Biochemist: The target is the DNA-binding domain of a gammaproteobacterial methylated-DNA-[protein]-cysteine S-methyltransferase, and the binder is an antibody Fv.

Target: MTDRTVFYQTLAGIPQGYYTSYGRLADLCGVHVRQVQAWLRTLPRDTELPWFRIINSQRKITEHPGAPRQYQRLAEEGLIPDDRGRFPLDRYWPTSAPAGQNIKETQVRS

Starting heavy (HC) and light (LC) chains: VH: QVQLKQSGPGLVQPGGSLSITCTVSGFSLTSYDVHWVRQSPGKGLEWLGVIDDLGSTSYNTPFTSRLSINKDNSKSQVFFKMNSLQSNDTAIYYCARDNGVIYYNIDYWGQGTLVTVSA VL: DIQMTQSPVILSVSPGERVSFSCRASQSIDDVLHWYQQRTNGSPRLLIKYASILESGIPSRFSGSGSGTDFTLSINSVESEDIADYYCQQNKGTKATFGAGTKLELK

Computed backbone of the complex, before any changes:
Amino acid sequence: MTDRTVFYQTLAGIPQGYYTSYGRLADLCGVHVRQVQAWLRTLPRDTELPWFRIINSQRKITEHPGAPRQYQRLAEEGLIPDDRGRFPLDRYWPTSAPAGQNIKETQVRS
Amino acid sequence: QVQLKQSGPGLVQPGGSLSITCTVSGFSLTSYDVHWVRQSPGKGLEWLGVIDDLGSTSYNTPFTSRLSINKDNSKSQVFFKMNSLQSNDTAIYYCARDNGVIYYNIDYWGQGTLVTVSA
Amino acid sequence: DIQMTQSPVILSVSPGERVSFSCRASQSIDDVLHWYQQRTNGSPRLLIKYASILESGIPSRFSGSGSGTDFTLSINSVESEDIADYYCQQNKGTKATFGAGTKLELK
Repeated sequence: MTDRTVFYQTLAGIPQGYYTSYGRLADLCGVHVRQVQAWLRTLPRDTELPWFRIINSQRKITEHPGAPRQYQRLAEEGLIPDDRGRFPLDRYWPTSAPAGQNIKETQVRS
Repeated sequence: QVQLKQSGPGLVQPGGSLSITCTVSGFSLTSYDVHWVRQSPGKGLEWLGVIDDLGSTSYNTPFTSRLSINKDNSKSQVFFKMNSLQSNDTAIYYCARDNGVIYYNIDYWGQGTLVTVSA
Repeated sequence: DIQMTQSPVILSVSPGERVSFSCRASQSIDDVLHWYQQRTNGSPRLLIKYASILESGIPSRFSGSGSGTDFTLSINSVESEDIADYYCQQNKGTKATFGAGTKLELK
């Protein structure tokens, strides 16, 4: 129960215009990747959680029935894959991007 | 409060066409997918296809040449059309809502429409 | 295509008995397996989603288990309203497939 709460919080914390991988989400949540995959697939259609921001480690959307919806939702956030289906590396979250970008995890001291 | 209501039963001649209207309430067709499934004594429950919230369709392979699913989001209606029916197409036809985001998860079903194909 | 095999074809039980329905997939489908109830003249009703998750509004006497290829639906104390056909459905791929069903009847 507490592990799933960490998953919800971590998933909700992925910023708009960014994405991460199943493996990195699993690492952040302290669980195996299969657990993250199971939790994602059980989300209901009306979820407010950004399930669509999770893709595979090759930075591609995994083939599944919801993939067209996932492409559309990412495109609405300015995330467009290249001609090989790979999403931009500079939007792979968390990033070690320099100060002044939208990602502030390494600079959250005020 | 989620409902899928289907148009009434049909009698179709061999080689004829079938049209069923599924009117939904309690959810928006811009947010949910609608599936079509039929049930016959010979083949049991058989998935026919889906129209997604974006209006894209996917059909079960045997039906791709004769099945068309369309919708009108503003009227909350999904339209099922199948051509070239034969006697083995006699079945109860259902529309059903999908609540899944990654994999299909059909949760609510219409009342069904009995379709009889007779000479 | 992923084939779903249900057994037995018919279950005959007395009220209050425990009953189990078996469903086997021709290849691994992880936990992407749903169970439906269909009463005479009724539409299918979702009971269990993702092998083991009880749908809202379904009595707690129903439960599901399994992953991979072997799945079980159980009713721990059968009631007369449970008389119905029971179907499993896989949705791992883009094409859904159903088992042939198991009929539950009372002795």

How does the design sit?

Structural biologist: Both the complexes and the binding outcomes are computed predictions, not measurements. Numbering runs sequentially along each chain, and residues without HC or LC are the target's.

The HC CDR3 loop lies across the site. HC Val101 packs against Arg45 and Trp51, HC Ile102 against Leu40, Arg41 and His64, and HC Tyr103 and HC Tyr104 against Pro65. Acidic side chains form salt bridges with the target's arginines: HC Asp33 with Arg45 and Arg69, HC Asp53 with Arg69, HC Asp98 with Arg45, and LC Asp31 with Arg41. LC Tyr50 and LC Ile53 rest on helical Thr42.

Biochemist: With that as the baseline, what do HC p.Asp33Glu and HC p.Tyr103Ile do?

Structural biologist: They are predicted to impair binding greatly. The glutamate keeps its salt bridges, but isoleucine holds only Arg41, losing Pro65. An aromatic face may suit that proline better, though either mutation could be responsible.

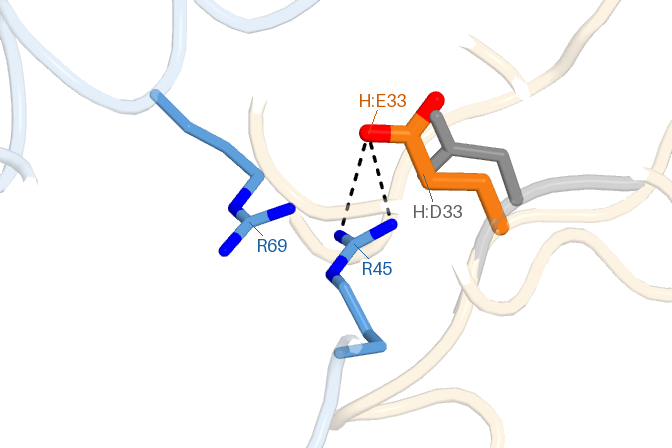
HC p.Asp33Glu beside Arg45 and Arg69, with the old side chain gray, the new one orange and target residues blue. The close-ups each come from a single predicted structure, whose polar contacts are dashed; the text follows the consensus of the predictions, so the two can differ.

Biochemist: And HC p.Val101Ala with LC p.Tyr50Lys?

Structural biologist: That variant is far less likely to bind, by the model. Alanine contacts Leu43 and Trp51 but no longer packs against Arg45. Lysine preserves the tyrosine's contacts, yet puts positive charge beside Arg41, which may be unfavorable.

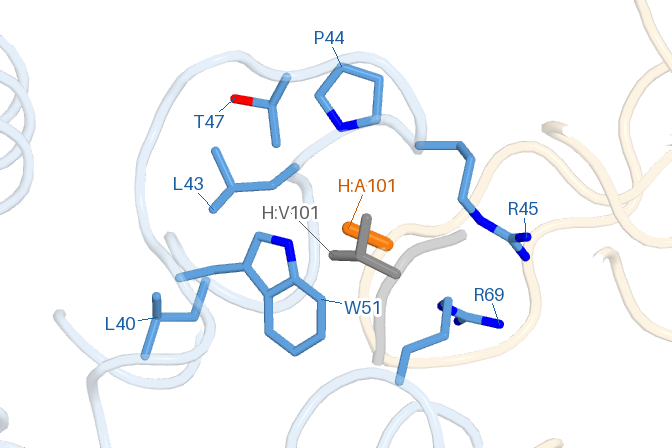
HC p.Val101Ala near Leu43, Arg45 and Trp51.

Biochemist: What about HC p.Asp53Ser, HC p.Tyr103Trp and LC p.Lys95Ile?

Structural biologist: The result is inferior by the score. Serine gives up the Arg69 salt bridge. Tryptophan adds His64 packing, but neighboring HC Ile102 loses its Arg41 contact and its hydrogen bond to His64. LC position 95 stays off the target.

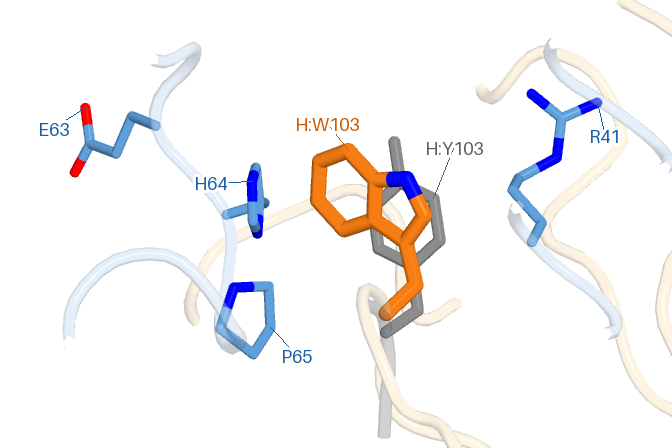
HC p.Tyr103Trp with Arg41, His64 and Pro65.

Biochemist: How do LC p.Tyr50Phe and LC p.Thr94Ile compare?

Structural biologist: Predicted binding is about unchanged, so the baseline stays. Phenylalanine loses the hydrogen bond to the Arg41 backbone but still covers Arg41 and Thr42, suggesting the hydroxyl is dispensable. The isoleucine only grazes Glu63 and Pro65.

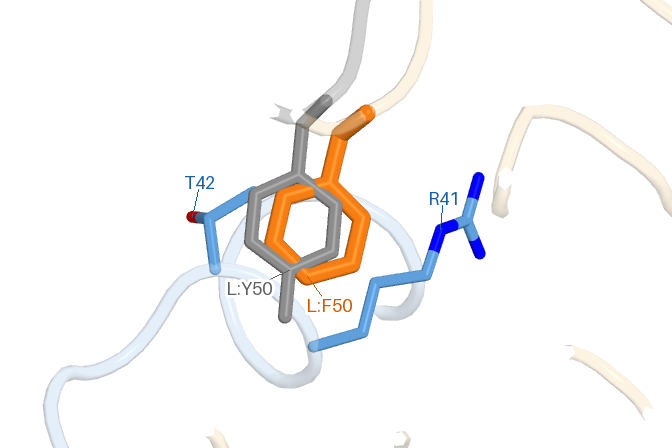
LC p.Tyr50Phe against Arg41 and Thr42.

Biochemist: Take HC p.Tyr32Glu with HC p.Leu54Ile.

Structural biologist: This is a much poorer predicted binder. Glutamate replaces a ring against Arg45 without forming a salt bridge, and HC Asn99 loses its backbone hydrogen bond to that arginine. The isoleucine keeps Gln72 and adds Pro68, apparently without compensating.

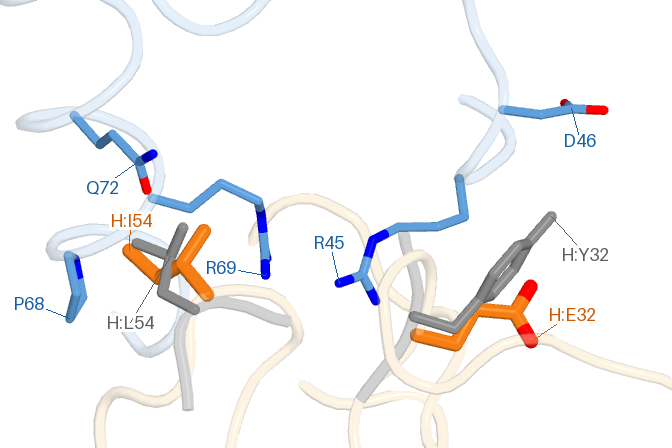
HC p.Leu54Ile and HC p.Tyr32Glu with Arg45, Pro68 and Gln72.

Biochemist: What happens with HC p.Asp33Glu, HC p.Gly100Glu and LC p.Asp31Thr?

Structural biologist: Binding is predicted to be severely impaired, and no reliable complex emerges. Threonine removes the charge that paired with Arg41, and a side chain may crowd HC position 100, whose backbone bonded to Arg45. Both explanations are conjecture.

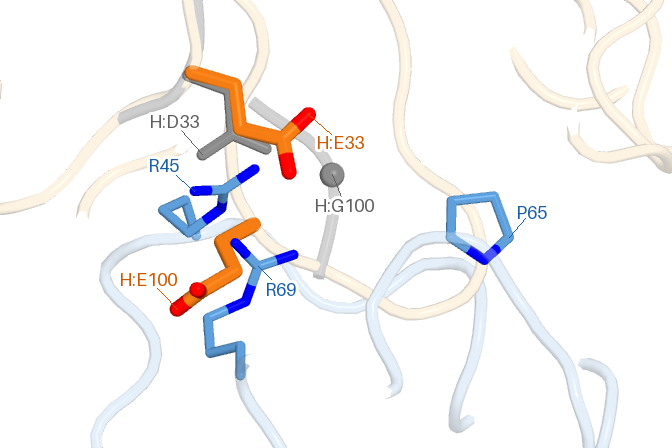
HC p.Gly100Glu and HC p.Asp33Glu, laid onto the baseline's pose near Arg45, Pro65 and Arg69.

Biochemist: And HC p.Asp52Thr with LC p.Tyr50Phe?

Structural biologist: That pair is superior by the score and becomes the baseline. Phenylalanine again packs on Arg41 and Thr42. Threonine makes no lasting contact where aspartate brushed Pro68, but adjacent HC Asp53 gains a salt bridge with Arg45. Removing a neighboring negative charge may help it settle there.

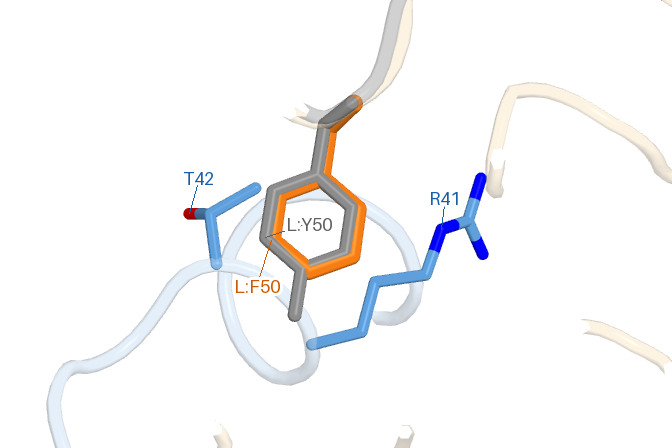
LC p.Tyr50Phe beside Arg41 and Thr42.

Biochemist: From there, HC p.Ile102Met and LC p.Asn91Gly?

Structural biologist: They give a better predicted binder, and both are carried forward. Methionine gives up Arg41, keeps Leu40, Trp51 and His64, and adds a hydrogen bond from its backbone to His64. Its flexible, unbranched chain may fit this largely hydrophobic patch well. The glycine, just skimming Pro65, could also contribute. The HC Asp98 salt bridge to Arg45 disappears.

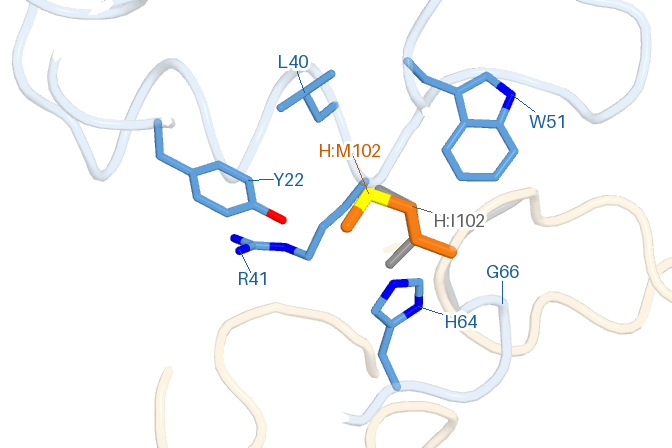
HC p.Ile102Met among Leu40, Trp51, His64 and Gly66.

Biochemist: What of HC p.Asn99Asp with LC p.Ile53Gln?

Structural biologist: By the model, this variant is less likely to bind. Aspartate keeps the backbone hydrogen bond with Arg45, and glutamine still rests on Thr42, so the contacts don't explain the decline.

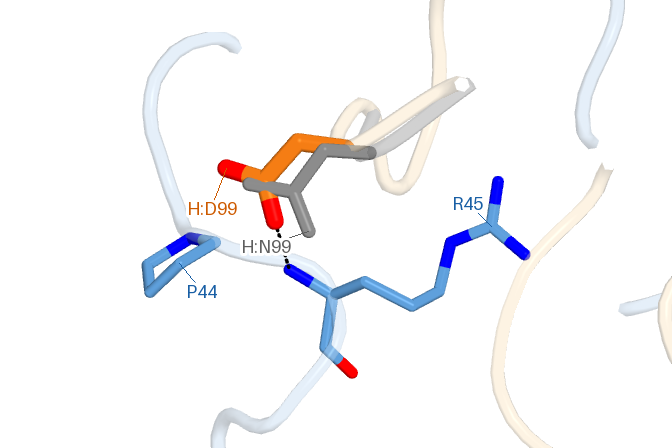
HC p.Asn99Asp next to Pro44 and Arg45.

Biochemist: How about HC p.Tyr32Trp and HC p.Tyr104Phe?

Structural biologist: They are roughly level with the baseline by the score, and neither is adopted. Tryptophan extends the packing from Arg45 to Asp46, while phenylalanine stays on Pro65. Both positions seem to tolerate another aromatic ring.

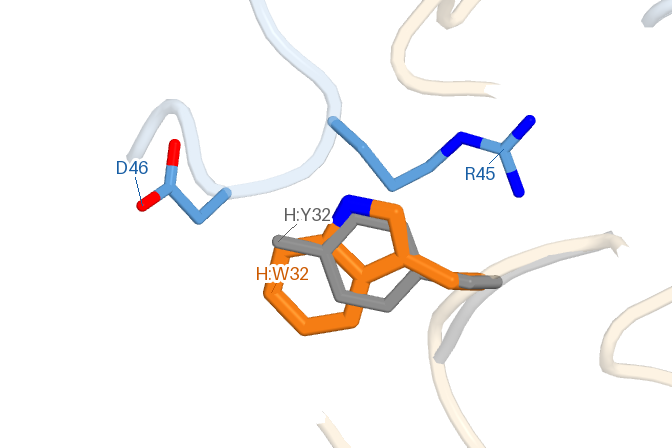
HC p.Tyr32Trp with Arg45 and Asp46.

Biochemist: Consider HC p.Asp98Gln with HC p.Met102Leu.

Structural biologist: The variant is far inferior by the score. Glutamine, like the aspartate, hardly reaches Arg45. Leucine trades His64 packing for Arg41, and LC Ile53 leaves Thr42. Its shape may fit less well than methionine's, though the mutations cannot be separated.

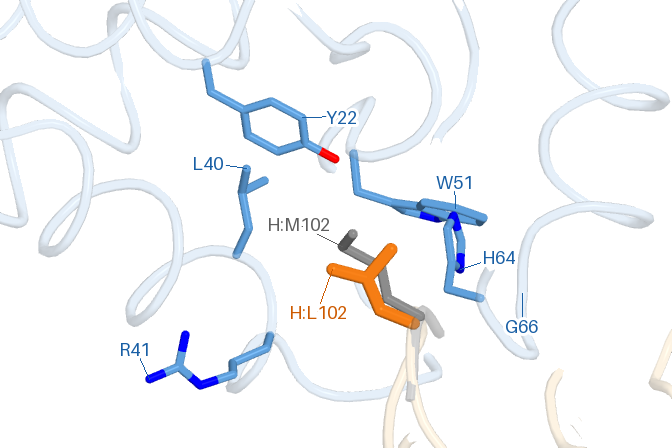
HC p.Met102Leu near Leu40, Arg41, Trp51 and His64.

Biochemist: And HC p.Ser31Tyr, HC p.Asp98Gly and HC p.Asn99Tyr?

Structural biologist: Together they make a far poorer predicted binder. HC Tyr31 gains a hydrogen bond to Arg45 through its backbone, but HC Tyr99 loses the one asparagine had, and LC Ile53 slips off Thr42. Glycine, still marginal to the interface, might loosen the loop's base.

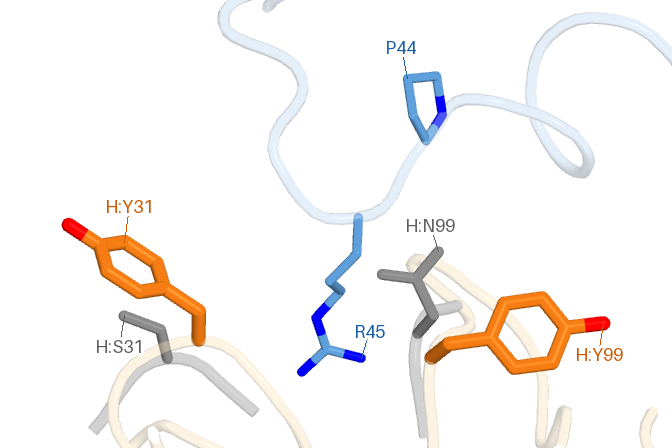
HC p.Asn99Tyr and HC p.Ser31Tyr around Pro44 and Arg45.

Biochemist: What if HC p.Asn99Asp comes with LC p.Phe50Asn?

Structural biologist: That is predicted to impair binding sharply. Aspartate adds a hydrogen bond to the Arg45 backbone, but the small, polar asparagine scarcely reaches Arg41 and Thr42. Lost ring packing is a plausible cost, although the aspartate also featured in an earlier decline.

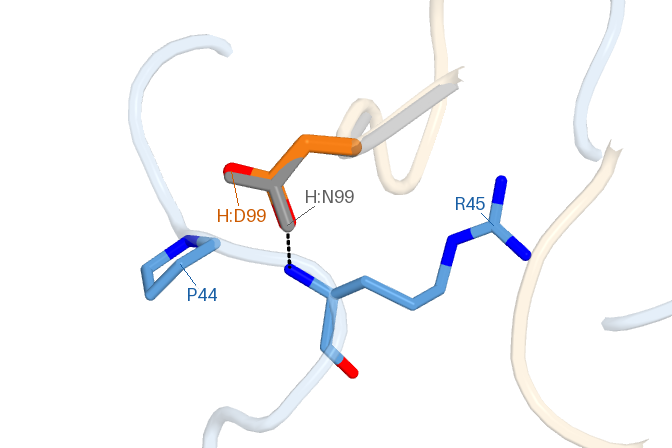
HC p.Asn99Asp beside Pro44 and Arg45.

Biochemist: What do HC p.Asp98Phe, HC p.Tyr104Phe and LC p.Asp31Glu do?

Structural biologist: They are predicted to improve binding, making this the baseline. The longer LC Glu31 packs against Arg41 while keeping the salt bridge, and HC Phe104 touches Gly66 as well as Pro65. HC Phe98 has no stable target contact, so any effect is probably indirect. HC Asn99 now bonds to the Arg45 backbone through its side chain, while HC Gly100 loses its Arg45 bond and HC Leu54 leaves Gln72. No single mutation can take the credit.

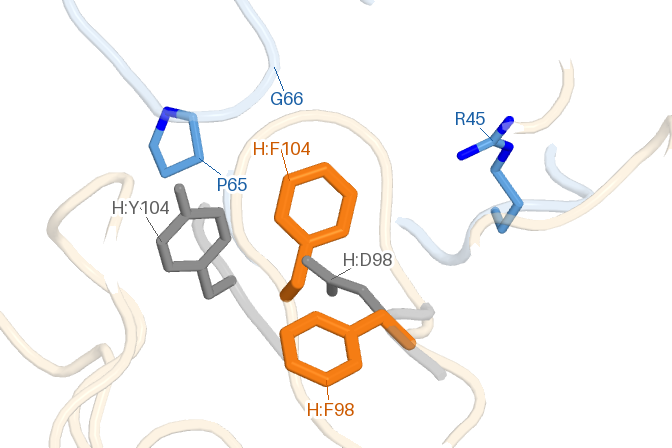
HC p.Tyr104Phe and HC p.Asp98Phe with Arg45, Pro65 and Gly66.

Biochemist: How do HC p.Asn99Gln, HC p.Gly100Arg and HC p.Val101Leu fare?

Structural biologist: The model finds binding much less likely and gives no dependable pose. All enlarge a stretch that lay against Leu43, Arg45 and Trp51, so crowding is possible, as is repulsion from the target's arginines.

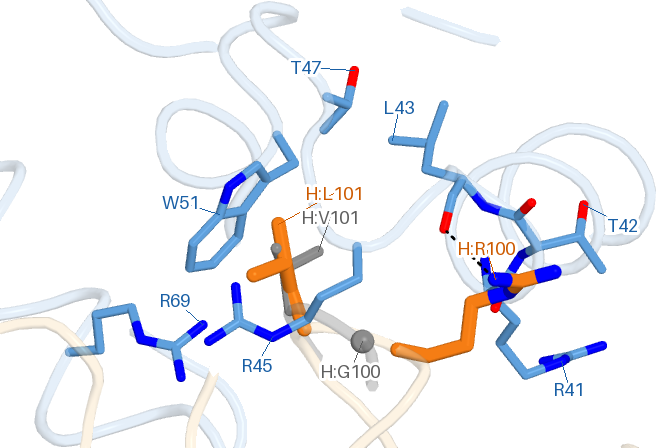
HC p.Val101Leu and HC p.Gly100Arg near Leu43, Arg45 and Trp51.

Biochemist: And HC p.Gly100Glu with HC p.Tyr103Leu?

Structural biologist: It is greatly inferior by the score, again without a trustworthy complex. Leucine removes the ring that covered Arg41, His64 and Pro65, and glutamate may not fit where glycine sat, whatever its charge.

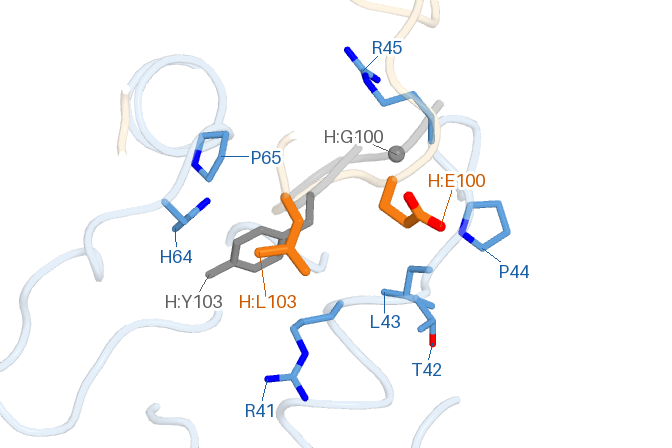
HC p.Tyr103Leu and HC p.Gly100Glu with Arg41, Arg45, His64 and Pro65.

Biochemist: What about HC p.Ser31Arg with HC p.Gly100Ser?

Structural biologist: This is a much poorer predicted binder, despite new polar contacts. Arginine bonds to the Asp46 backbone and pairs with Glu48, and serine bonds to the Arg41 backbone. However, HC Val101 loses Leu43 and HC Phe104 loses Gly66, suggesting that the loop shifts.

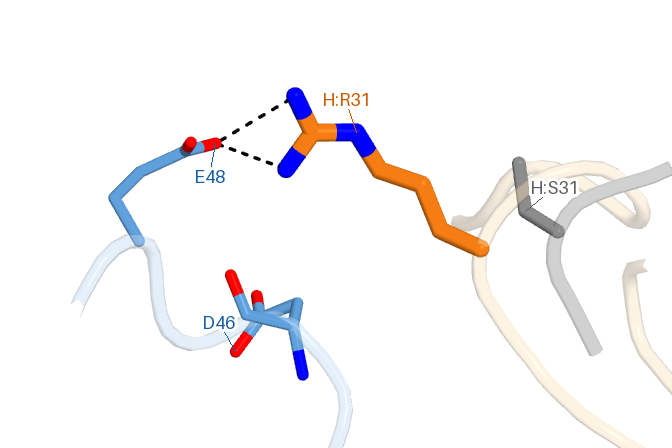
HC p.Ser31Arg with Asp46 and Glu48.

Biochemist: And HC p.Met102His, LC p.Ile53Leu and LC p.Lys92Met?

Structural biologist: They are predicted to impair binding heavily. Histidine keeps the backbone bonds to His64 and Gly66 but loses Leu40 and Trp51, which probably prefer a nonpolar partner. The LC mutations leave their own contacts much as before.

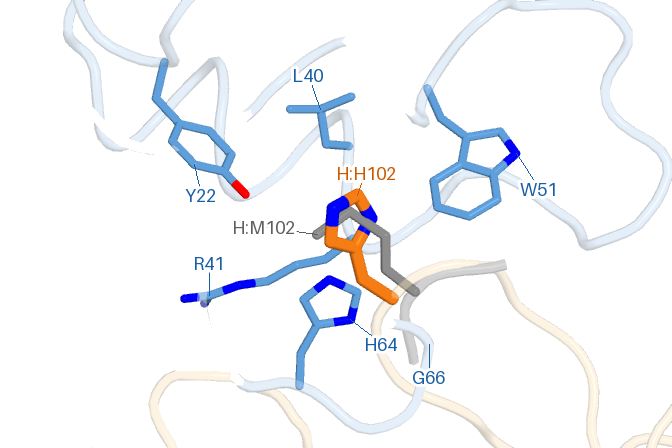
HC p.Met102His near Leu40, Trp51, His64 and Gly66.

Biochemist: Which design is best overall?

Structural biologist: The one carrying HC p.Asp52Thr, HC p.Asp98Phe, HC p.Ile102Met, HC p.Tyr104Phe, LC p.Asp31Glu, LC p.Tyr50Phe and LC p.Asn91Gly. It is a far better predicted binder than the start, with a confidently modeled interface.

Final sequences: VH: QVQLKQSGPGLVQPGGSLSITCTVSGFSLTSYDVHWVRQSPGKGLEWLGVITDLGSTSYNTPFTSRLSINKDNSKSQVFFKMNSLQSNDTAIYYCARFNGVMYFNIDYWGQGTLVTVSA VL: DIQMTQSPVILSVSPGERVSFSCRASQSIDEVLHWYQQRTNGSPRLLIKFASILESGIPSRFSGSGSGTDFTLSINSVESEDIADYYCQQGKGTKATFGAGTKLELK

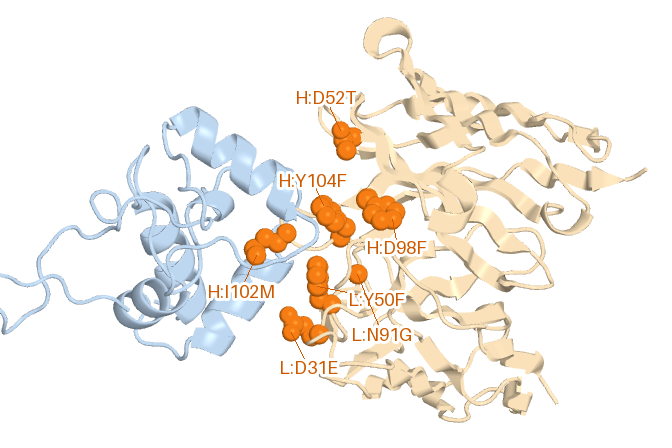
The whole final complex, with the target pale blue, the binder pale orange and side chains that differ from the start as orange spheres.

Biochemist: So what does this target want?

Structural biologist: The predictions favor a close-fitting HC CDR3, with valine at HC 101 against Leu43, Arg45 and Trp51, methionine at HC 102 against Leu40, Trp51 and His64, and aromatic rings at HC 103 and HC 104 over Pro65. Around it, they favor acids facing the arginines: HC Asp33 toward Arg45, HC Asp53 toward Arg45 and Arg69, and LC Glu31 toward Arg41. Rings also suit HC 32, on Arg45, and LC 50, on Arg41 and Thr42.

They disfavor replacing HC Gly100 or HC Asn99, putting a polar residue at HC 102, and exchanging those rings for aliphatic, polar or charged side chains. Because mutations came in groups, these preferences are inferences, but extra hydrogen bonds or salt bridges do not appear to make up for lost packing.